The target is the MPN domain of UPF0758 protein NMCC_1157 from Neisseria meningitidis serogroup C.

Target sequence: VLSDPDTVADYLRFHLGQEKVEVSVALLLNRQNQLIAVRELSRGTVAENTIYIREIVKLALDEYADSLIIAHNHPGGSPEPSQEDIMFTRRLAQAMSLVDVSLLDHFIVTAQTVRSFRQLGLM

Starting minibinder sequence: MTAAKRRQIELERQMEAIKRQLAPHRGPIADRVNEAVNEGTEEAKREAKAYARRVSGPPIKEAGKLDFQLYEAEQKIEAEEEAAAQ

Computed backbone of the complex, before any changes:
Amino acid sequence: VLSDPDTVADYLRFHLGQEKVEVSVALLLNRQNQLIAVRELSRGTVAENTIYIREIVKLALDEYADSLIIAHNHPGGSPEPSQEDIMFTRRLAQAMSLVDVSLLDHFIVTAQTVRSFRQLGLM
Amino acid sequence: MTAAKRRQIELERQMEAIKRQLAPHRGPIADRVNEAVNEGTEEAKREAKAYARRVSGPPIKEAGKLDFQLYEAEQKIEAEEEAAAQ
């Protein structure tokens, strides 16, 4: 059960931290903050790294999510968010608010660390 | 089959019905939300939010009630199974 930030970070480090390519996931939560679905949003090559906000909105509606966490790893080891990551996160938060879903956080995961956008002040 | 398991099955059926009710709306909602975020004006965002609430609000509210009732049923089933194993 993913009910607090440290538990989420541990889950993400164990599941994304060893990935050799960039993988983005969405964690969908109900009103009791229980994880109801984990969905891979993208994996791998440059050609496959586009994540469409429209599809995340559909996913959240389809799963009846109350809230959402997104995460992706950096196989190169840097936990620093890119400008593209920051802009995407802001646009996603706007989109989610329009359907009454809370974007709780965005995590960047490396083999050693998990960095939170919320803790960095980027959300 | 126990009463708690029968309840769980019924709640799952009701949840599936709500998912079927929502399914035709997710595309149109997602399109309007995407367009509103791309346009960026507060008017566009207000209109997309109003649309989404109008077409999906009541079934999403009902789904929230069912989700909690499913949680309760699952807890009761787990307790019954634990007691039976002792």
């Amino acid at each position: 059960v993913l009910s607090d930030p440290d538990t989420v970070a541990d889950y993400l480090r164990f599941h994304l931290g060893q990935e050799k390519v960039e993988v983005s996931v969405a964690l969908l939560l109900n009103r009791q903050n229980q994880l109801i679905a984990v969905r891979e949003l993208s994996r791998g090559t440059v050609a496959e790294n586009t994540i469409y906000i429209r599809e995340i909105v559909k996913l959240a509606l389809d799963e009846y999510a109350d809230s959402l966490i997104i995460a992706h790893n950096h196989p190169g080891g840097s936990p620093e968010p890119s400008q593209e990551d920051i802009m995407f996160t802001r646009r996603l938060a706007q989109a989610m608010s329009l359907v009454d879903v809370s974007l709780l956080d965005h995590f960047i995961v490396t083999a050693q660390t998990v960095r939170s956008f919320r803790q960095l002040g980027l959300m | 089959m126990t009463a708690a398991k029968r309840r769980q099955i019924e709640l799952e059926r009701q949840m599936e019905a709500i998912k079927r009710q929502l399914a035709p709306h997710r595309g149109p909602i997602a399109d309007r939300v995407n367009e509103a975020v791309n346009e960026g004006t507060e008017e566009a965002k207000r209109e997309a939010k109003a649309y989404a609430r109008r077409v999906s609000g009541p079934p999403i509210k009902e789904a929230g009630k069912l989700d909690f009732q499913l949680y309760e049923a699952e807890q009761k089933i787990e307790a019954e199974e634990e007691a039976a194993a002792q």

All structures and binding effects described here are computed predictions, and none has been measured.

## Variant 1: E74Q

E74Q leaves predicted affinity about the same. Neither glutamate nor glutamine at this position in the binder's second helix keeps a steady contact with the target, so removing the charge appears to cost nothing. The starting design remains the incumbent, the best so far and the basis for the next variant.

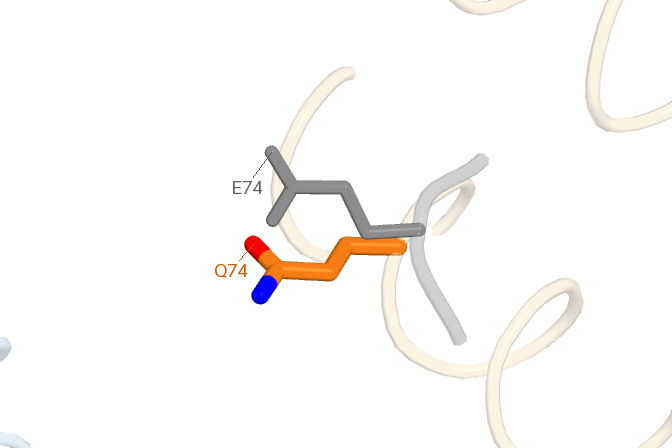
E74Q, with the old side chain in gray and the new in orange; target residues, blue in close-ups, are too distant to be drawn here. Throughout, dashed lines are the polar contacts of just the one model drawn; some don't hold up in repeat predictions, and the text doesn't count them.

## Variant 2: I60V

With I60V, predicted affinity is essentially unchanged. The binder's isoleucine, in helix 2, only grazes target L61, and the shorter valine makes no lasting contact. That light touch probably contributes little, and the swap is not kept.

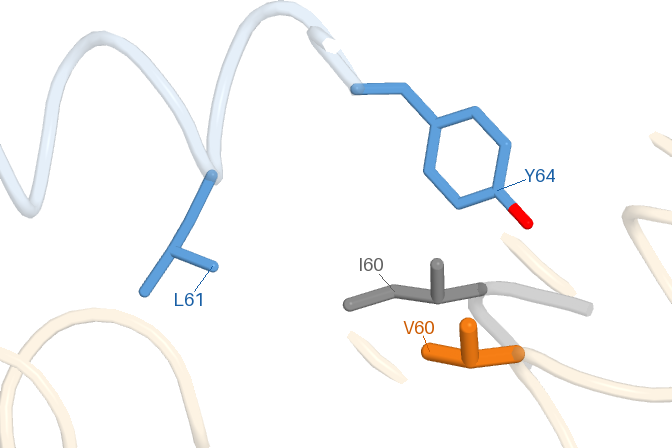
I60V beside target L61 and Y64.

## Variant 3: V37D

V37D sharply decreases predicted affinity. In the incumbent, this helix 1 valine rests against target R91, Q94 and A95, whereas the variant cannot be placed reliably on the target. A likely reason is that aspartate must shed water to occupy a spot suited to a nonpolar group, a cost that nearby target R91 does not repay. Valine stays.

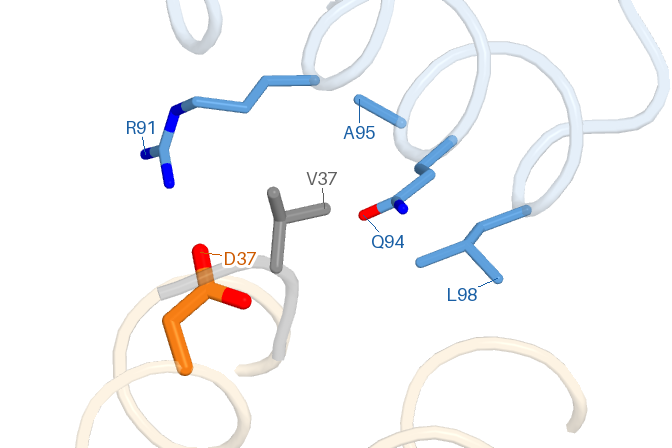
V37D laid onto the incumbent's pose, with target R91, Q94, A95 and L98.

## Variant 4: D31Q+V37D+R53K

Predicted affinity decreases steeply with D31Q+V37D+R53K. Before the swaps, binder D31 brushes target R54, binder V37 sits against a target helix, and binder R53 forms a salt bridge with target D100. Afterward, no dependable binding mode emerges. V37D alone causes a similar loss, so this rejected variant says little about the other two swaps.

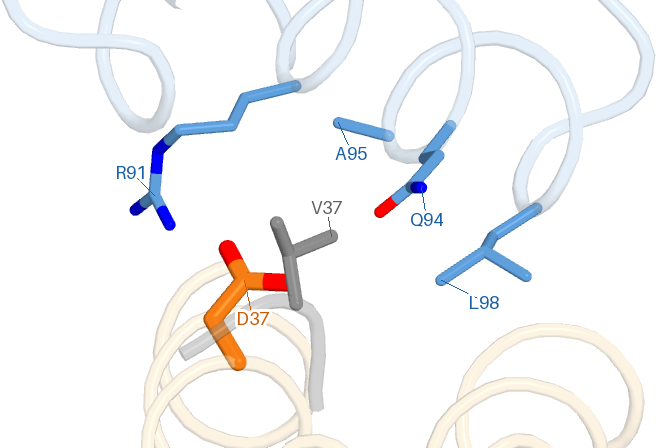
V37D from this variant, overlaid on the incumbent's pose near target R91, Q94, A95 and L98.

## Variant 5: A30Q+N38E+D67L

A30Q+N38E+D67L brings a large decrease in predicted affinity. The incumbent's A30, in helix 1, nestles among target R54, V57 and K58, while its N38 and D67 hydrogen-bond to target R91 and N30, respectively. Glutamine may crowd the alanine's space, and a leucine side chain cannot hydrogen-bond. With the variant's placement uncertain, however, no single swap can be blamed. All three are dropped.

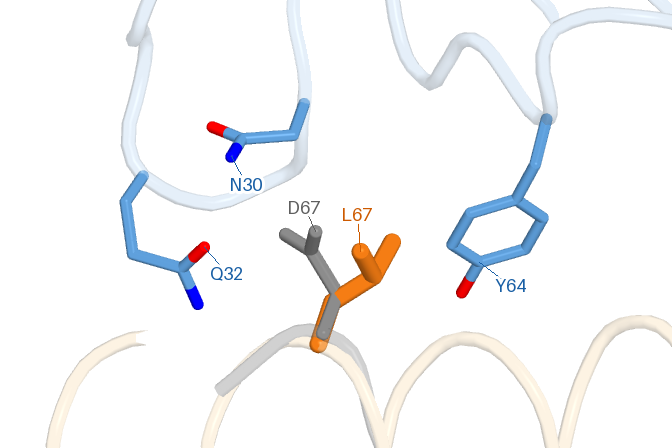
D67L superimposed on the incumbent's pose, with target N30, Q32 and Y64.

## Variant 6: I29Y

Under I29Y, predicted affinity decreases greatly. Binder I29, in helix 1, makes a hydrophobic contact with target L61, and the tyrosine version yields no trustworthy complex. The site seems to suit a compact aliphatic side chain better than a large ring with a polar tip. The incumbent stands.

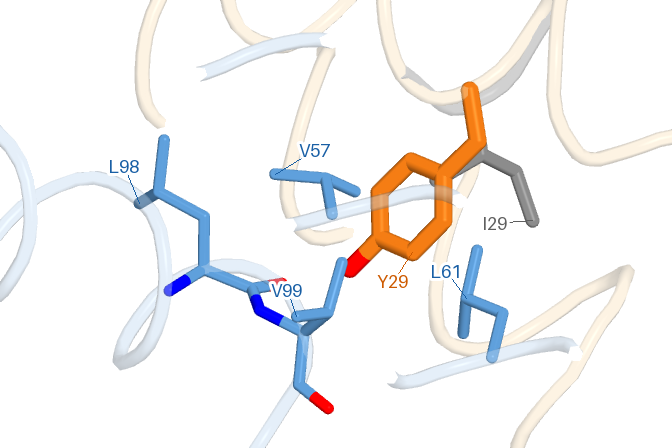
I29Y laid onto the incumbent's pose among target V57, L61, L98 and V99.

## Variant 7: A36W+K49W+G64A

The combination A36W+K49W+G64A strongly decreases predicted affinity. In the incumbent, A36 skims target L98, binder K49 lies against the same leucine, and binder G64 has no steady partner. Two tryptophans around one leucine may overfill the space, but the variant's binding geometry is unresolved and the swaps are not tested separately. None is retained.

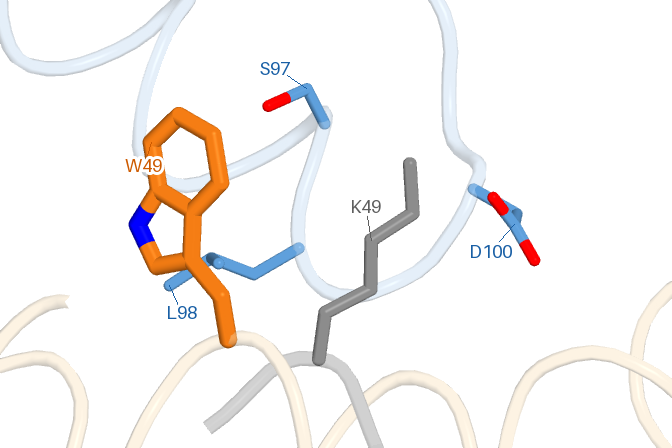
K49W with target S97, L98 and D100.

## Variant 8: D31P+A36M+F68D

A large decrease in predicted affinity follows D31P+A36M+F68D. Binder D31 and A36 originally make only glancing contact with target R54 and L98, while binder F68 leans on target Q32. The variant has no reliable bound arrangement to compare. Proline could disrupt helix 1 because it lacks a backbone amide hydrogen, though this variant cannot separate that effect from the others. The incumbent is unchanged.

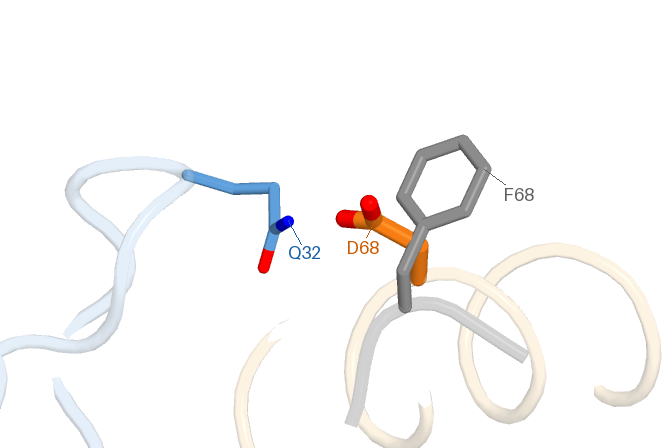
F68D overlaid on the incumbent's pose next to target Q32.

## Variant 9: K49Q+I60V+D67S

Predicted affinity holds roughly level with K49Q+I60V+D67S, all in helix 2. Binder Q49 preserves the lysine's contact with target L98 and adds a hydrogen bond to the backbone of target S97. Meanwhile, binder S67 loses the hydrogen bond to target N30, and binder V60 and R26 both slip away from target L61. Gains and losses may cancel, or each may be small. The swaps are set aside.

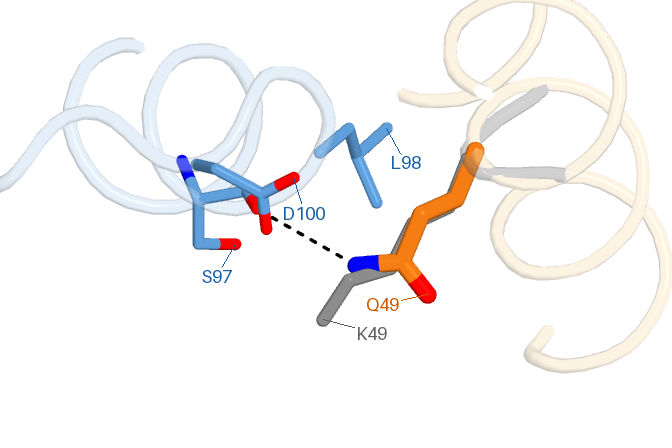
K49Q alongside target S97, L98 and D100.

## Variant 10: A36H+K45M+G64Y

A36H+K45M+G64Y decreases predicted affinity by a wide margin. Binder K45, in helix 2, normally hydrogen-bonds to target Q94 and lies against target L98, and methionine cannot supply the same bond. The other swaps put rings where small binder residues had little or no target contact. Either crowding or the lost bond could matter, but the modelled complex is too uncertain to tell. The variant is discarded.

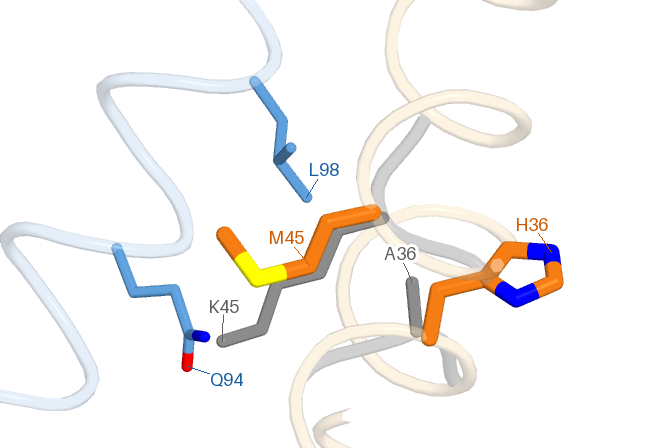
K45M and A36H near target Q94 and L98.

## Variant 11: I29K

With I29K, predicted affinity decreases sharply. The binder loses the isoleucine that meets target L61, and no convincing bound structure results. Tyrosine and lysine differ widely in shape, yet both are longer and more polar than isoleucine. Their shared outcome suggests a need for a modestly sized hydrophobic side chain, and I29 stays.

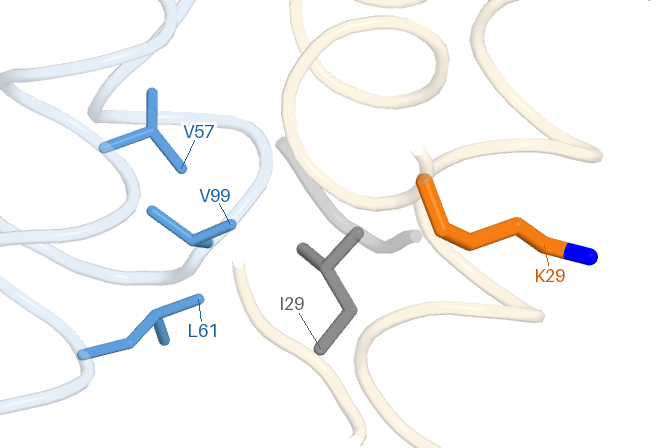
I29K placed on the incumbent's pose, with target V57, L61 and V99.

## Variant 12: I60M

I60M makes no appreciable difference to predicted affinity. The binder's flexible methionine settles against target Y64, replacing the isoleucine's faint contact with target L61. A new contact in a model does not necessarily bring a gain, and the incumbent keeps its place.

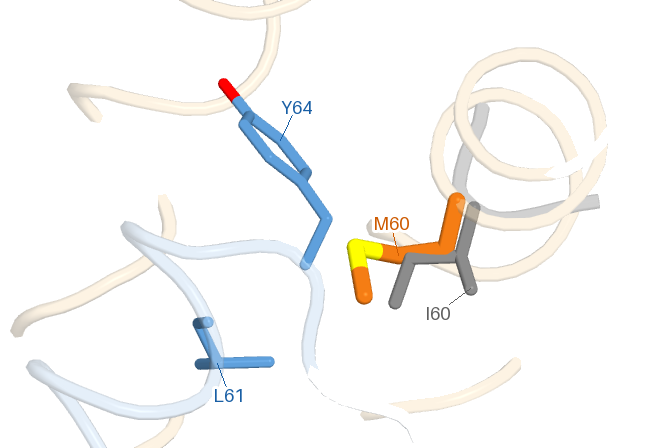
I60M with target L61 and Y64.

## Variant 13: R26T

R26T increases predicted affinity. Binder R26, in helix 1, forms a salt bridge with target D62 and lies along target K58, L61 and D62, which puts its positive charge close to that of K58. Threonine still fits against L61 and D62 and exchanges the salt bridge for a hydrogen bond to D62.

Relief of charge repulsion plausibly explains the gain, so a salt bridge is best judged together with the charges around it. This variant becomes the incumbent, and T26 is carried forward.

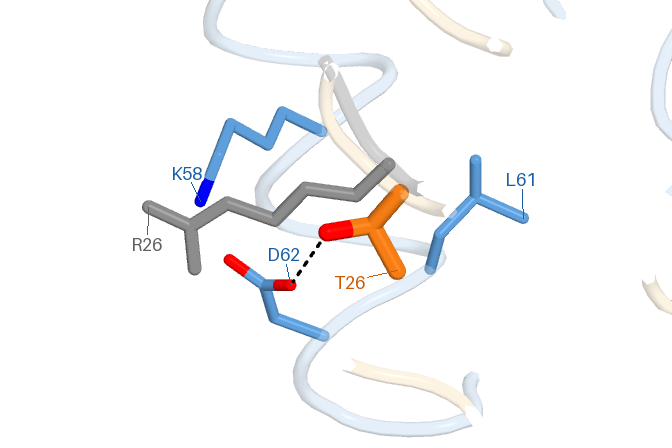
R26T facing target K58, L61 and D62.

## Variant 14: M15Y

Adding M15Y to the new incumbent leaves predicted affinity about where it was. Both side chains at this helix 1 position rest on target Y64. Binder I18 and K19 also gain backbone hydrogen bonds to that target tyrosine, and I18 gains packing against it. The contacts do not explain why no benefit follows, and M15 is retained.

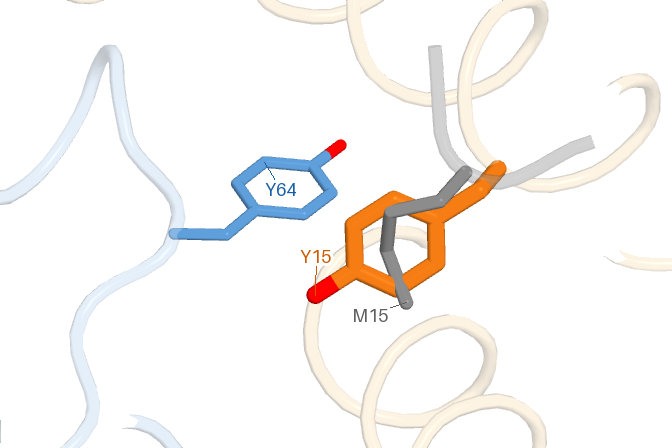
M15Y next to target Y64.

## Variant 15: M15W+A30W+K45Q

Predicted affinity decreases heavily with M15W+A30W+K45Q. In the incumbent, M15 meets target Y64, binder A30 fits against target R54, V57 and K58, and binder K45 engages target Q94 and L98. The variant finds no well-defined position on the target and is rejected. As in variant 5, enlarging A30 accompanies a severe loss, which suggests limited room, although both variants carry other swaps.

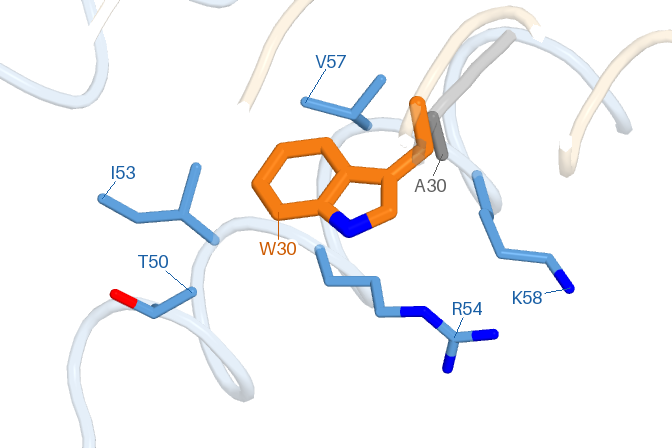
A30W among target T50, I53, R54, V57 and K58.

## Variant 16: L22M+I60K+F68D

L22M+I60K+F68D brings a large increase in predicted affinity. In helix 1, binder L22 only skims target L61, whereas M22 lies against target Y64. In helix 2, binder I60 already touches Y64 in the current incumbent, and K60 keeps that contact while adding a hydrogen bond to the backbone of target V99. Lysine suits this double role because its hydrocarbon stem ends in a hydrogen-bond donor.

Binder F68, which hardly reaches target Q32 in this incumbent, gives way to an aspartate that hydrogen-bonds to Q32 and forms a salt bridge with target R31. Binder I18 and P59 also gain contacts with target Y64.

Fuller enclosure of that tyrosine and a better polar match to the target's R31 loop may both help, but no swap is isolated. F68D also appears in variant 8, a reminder that a failed combination does not condemn each member. All three swaps join T26 in the new incumbent.

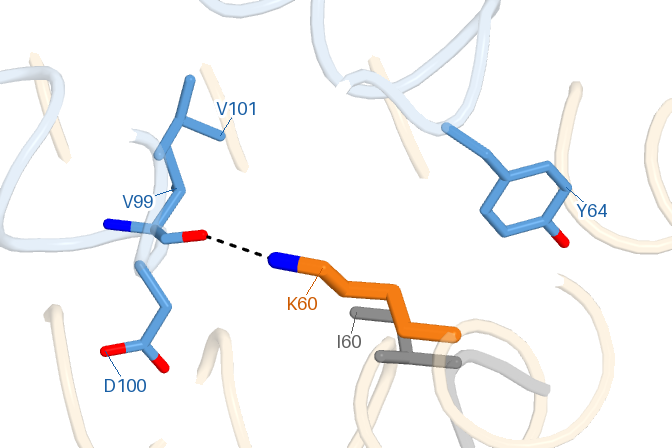
I60K with target Y64, V99, D100 and V101.

## Variant 17: I18L

I18L has little effect on predicted affinity. Either residue at this helix 1 position lies against target Y64 and hydrogen-bonds to it through the binder's backbone. The two similarly sized hydrophobic side chains appear interchangeable here, so the incumbent keeps I18.

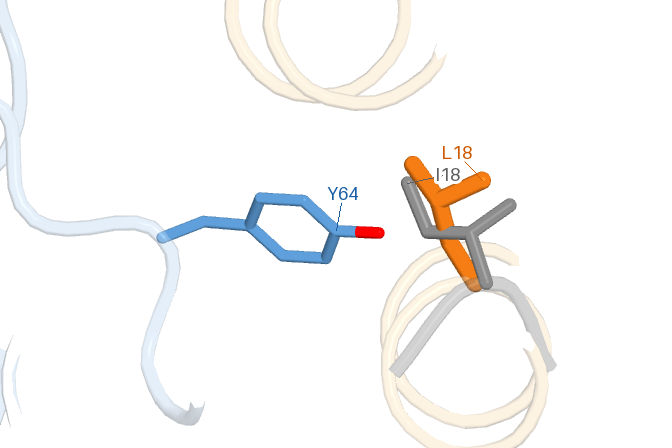
I18L beside target Y64.

## Variant 18: K19T+M22W+G27L

Predicted affinity decreases with K19T+M22W+G27L, all in helix 1. Binder K19 rests on target E63 and Y64 and forms a salt bridge with E63, while T19 offers only a hydrogen bond to Y64. Binder W22 keeps contact with Y64 and adds packing on target L61 and a hydrogen bond to its backbone. Binder L27 settles onto target R54 and K58, which glycine scarcely reaches.

Elsewhere, binder I18 loses its hold on target Y64, and binder V33 parts from target V57. The lost salt bridge and disturbed packing may outweigh what the larger side chains add. The swaps are not adopted.

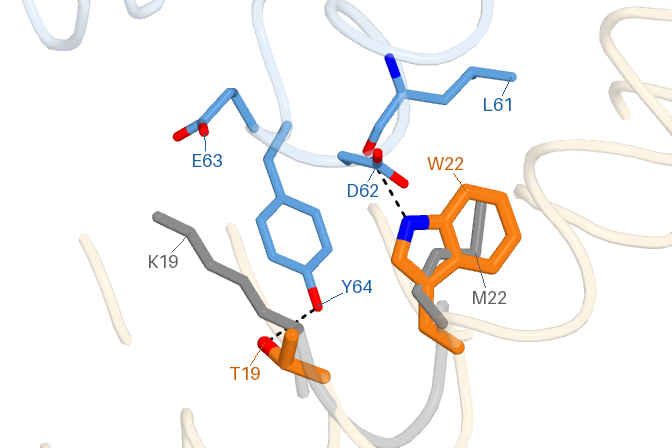
M22W and K19T near target L61, D62, E63 and Y64.

## Variant 19: I18L+K49Q+D67S

With I18L+K49Q+D67S, predicted affinity stays about the same. Binder L18 maintains the contacts with target Y64, and binder Q49 again adds a hydrogen bond to the backbone of target S97 while staying against L98. Binder S67 trades the aspartate's contact with target N30 for a hydrogen bond to target Q32, and binder V33 loses touch with target V57. These exchanges appear to balance, and the incumbent remains.

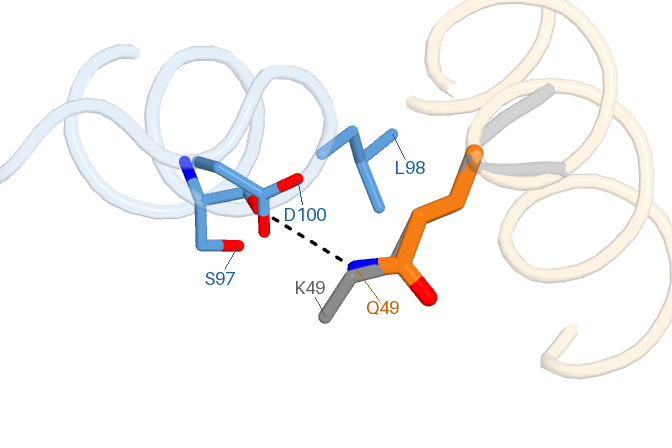
K49Q in this variant, with target S97, L98 and D100.

## The resulting design

The best design overall is variant 16, which carries L22M+R26T+I60K+F68D and has a far higher predicted affinity than the start.

Final sequence: MTAAKRRQIELERQMEAIKRQMAPHTGPIADRVNEAVNEGTEEAKREAKAYARRVSGPPKKEAGKLDDQLYEAEQKIEAEEEAAAQ

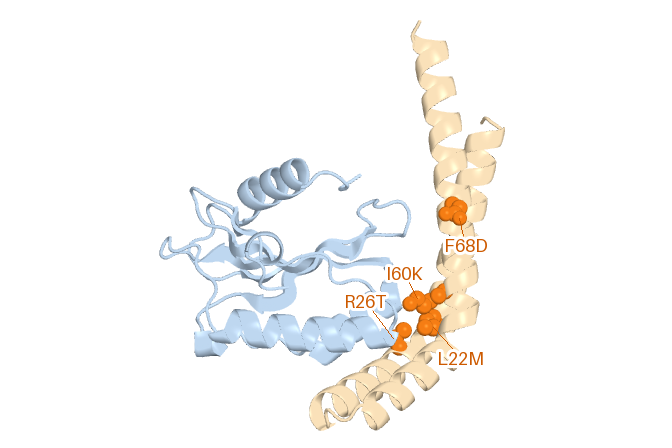
The whole final complex, with the target in pale blue, the binder in pale orange and the side chains that differ from the start as orange spheres.

## What this target wants from a binder

The predictions favor compact nonpolar side chains at binder positions 29, 30, 33 and 37, covering the target's helical surface around V57, L61, A95 and L98. The evidence is most direct for I29 and V37, where single swaps cause large losses. Binder K45 and K49 also lie against target L98. At target Y64, the favored design gathers I18, K19, M22, P59, K60 and A63, largely offering aliphatic surfaces to the ring.

Around these patches, the predictions favor polar residues matched to their surroundings. Small, neutral T26 on the binder hydrogen-bonds to target D62 without placing a positive charge beside target K58. Binder K60, reaching the backbone of target V99, and binder D68, facing target R31 and Q32, are favored as a set with M22. Binder K19, D31 and R53 form salt bridges with target E63, R54 and D100, respectively, although their separate contributions are untested. Conservative swaps at binder positions 18 and 74 make little difference.

The predictions argue against lysine or tyrosine at binder position 29, aspartate at 37 and, more mildly, arginine at 26. Less certainly, because the evidence comes from combinations, they discourage larger side chains at 30 and 36 and proline within helix 1. Overall, they favor a close fit and compatible charges over bulk that merely adds contacts.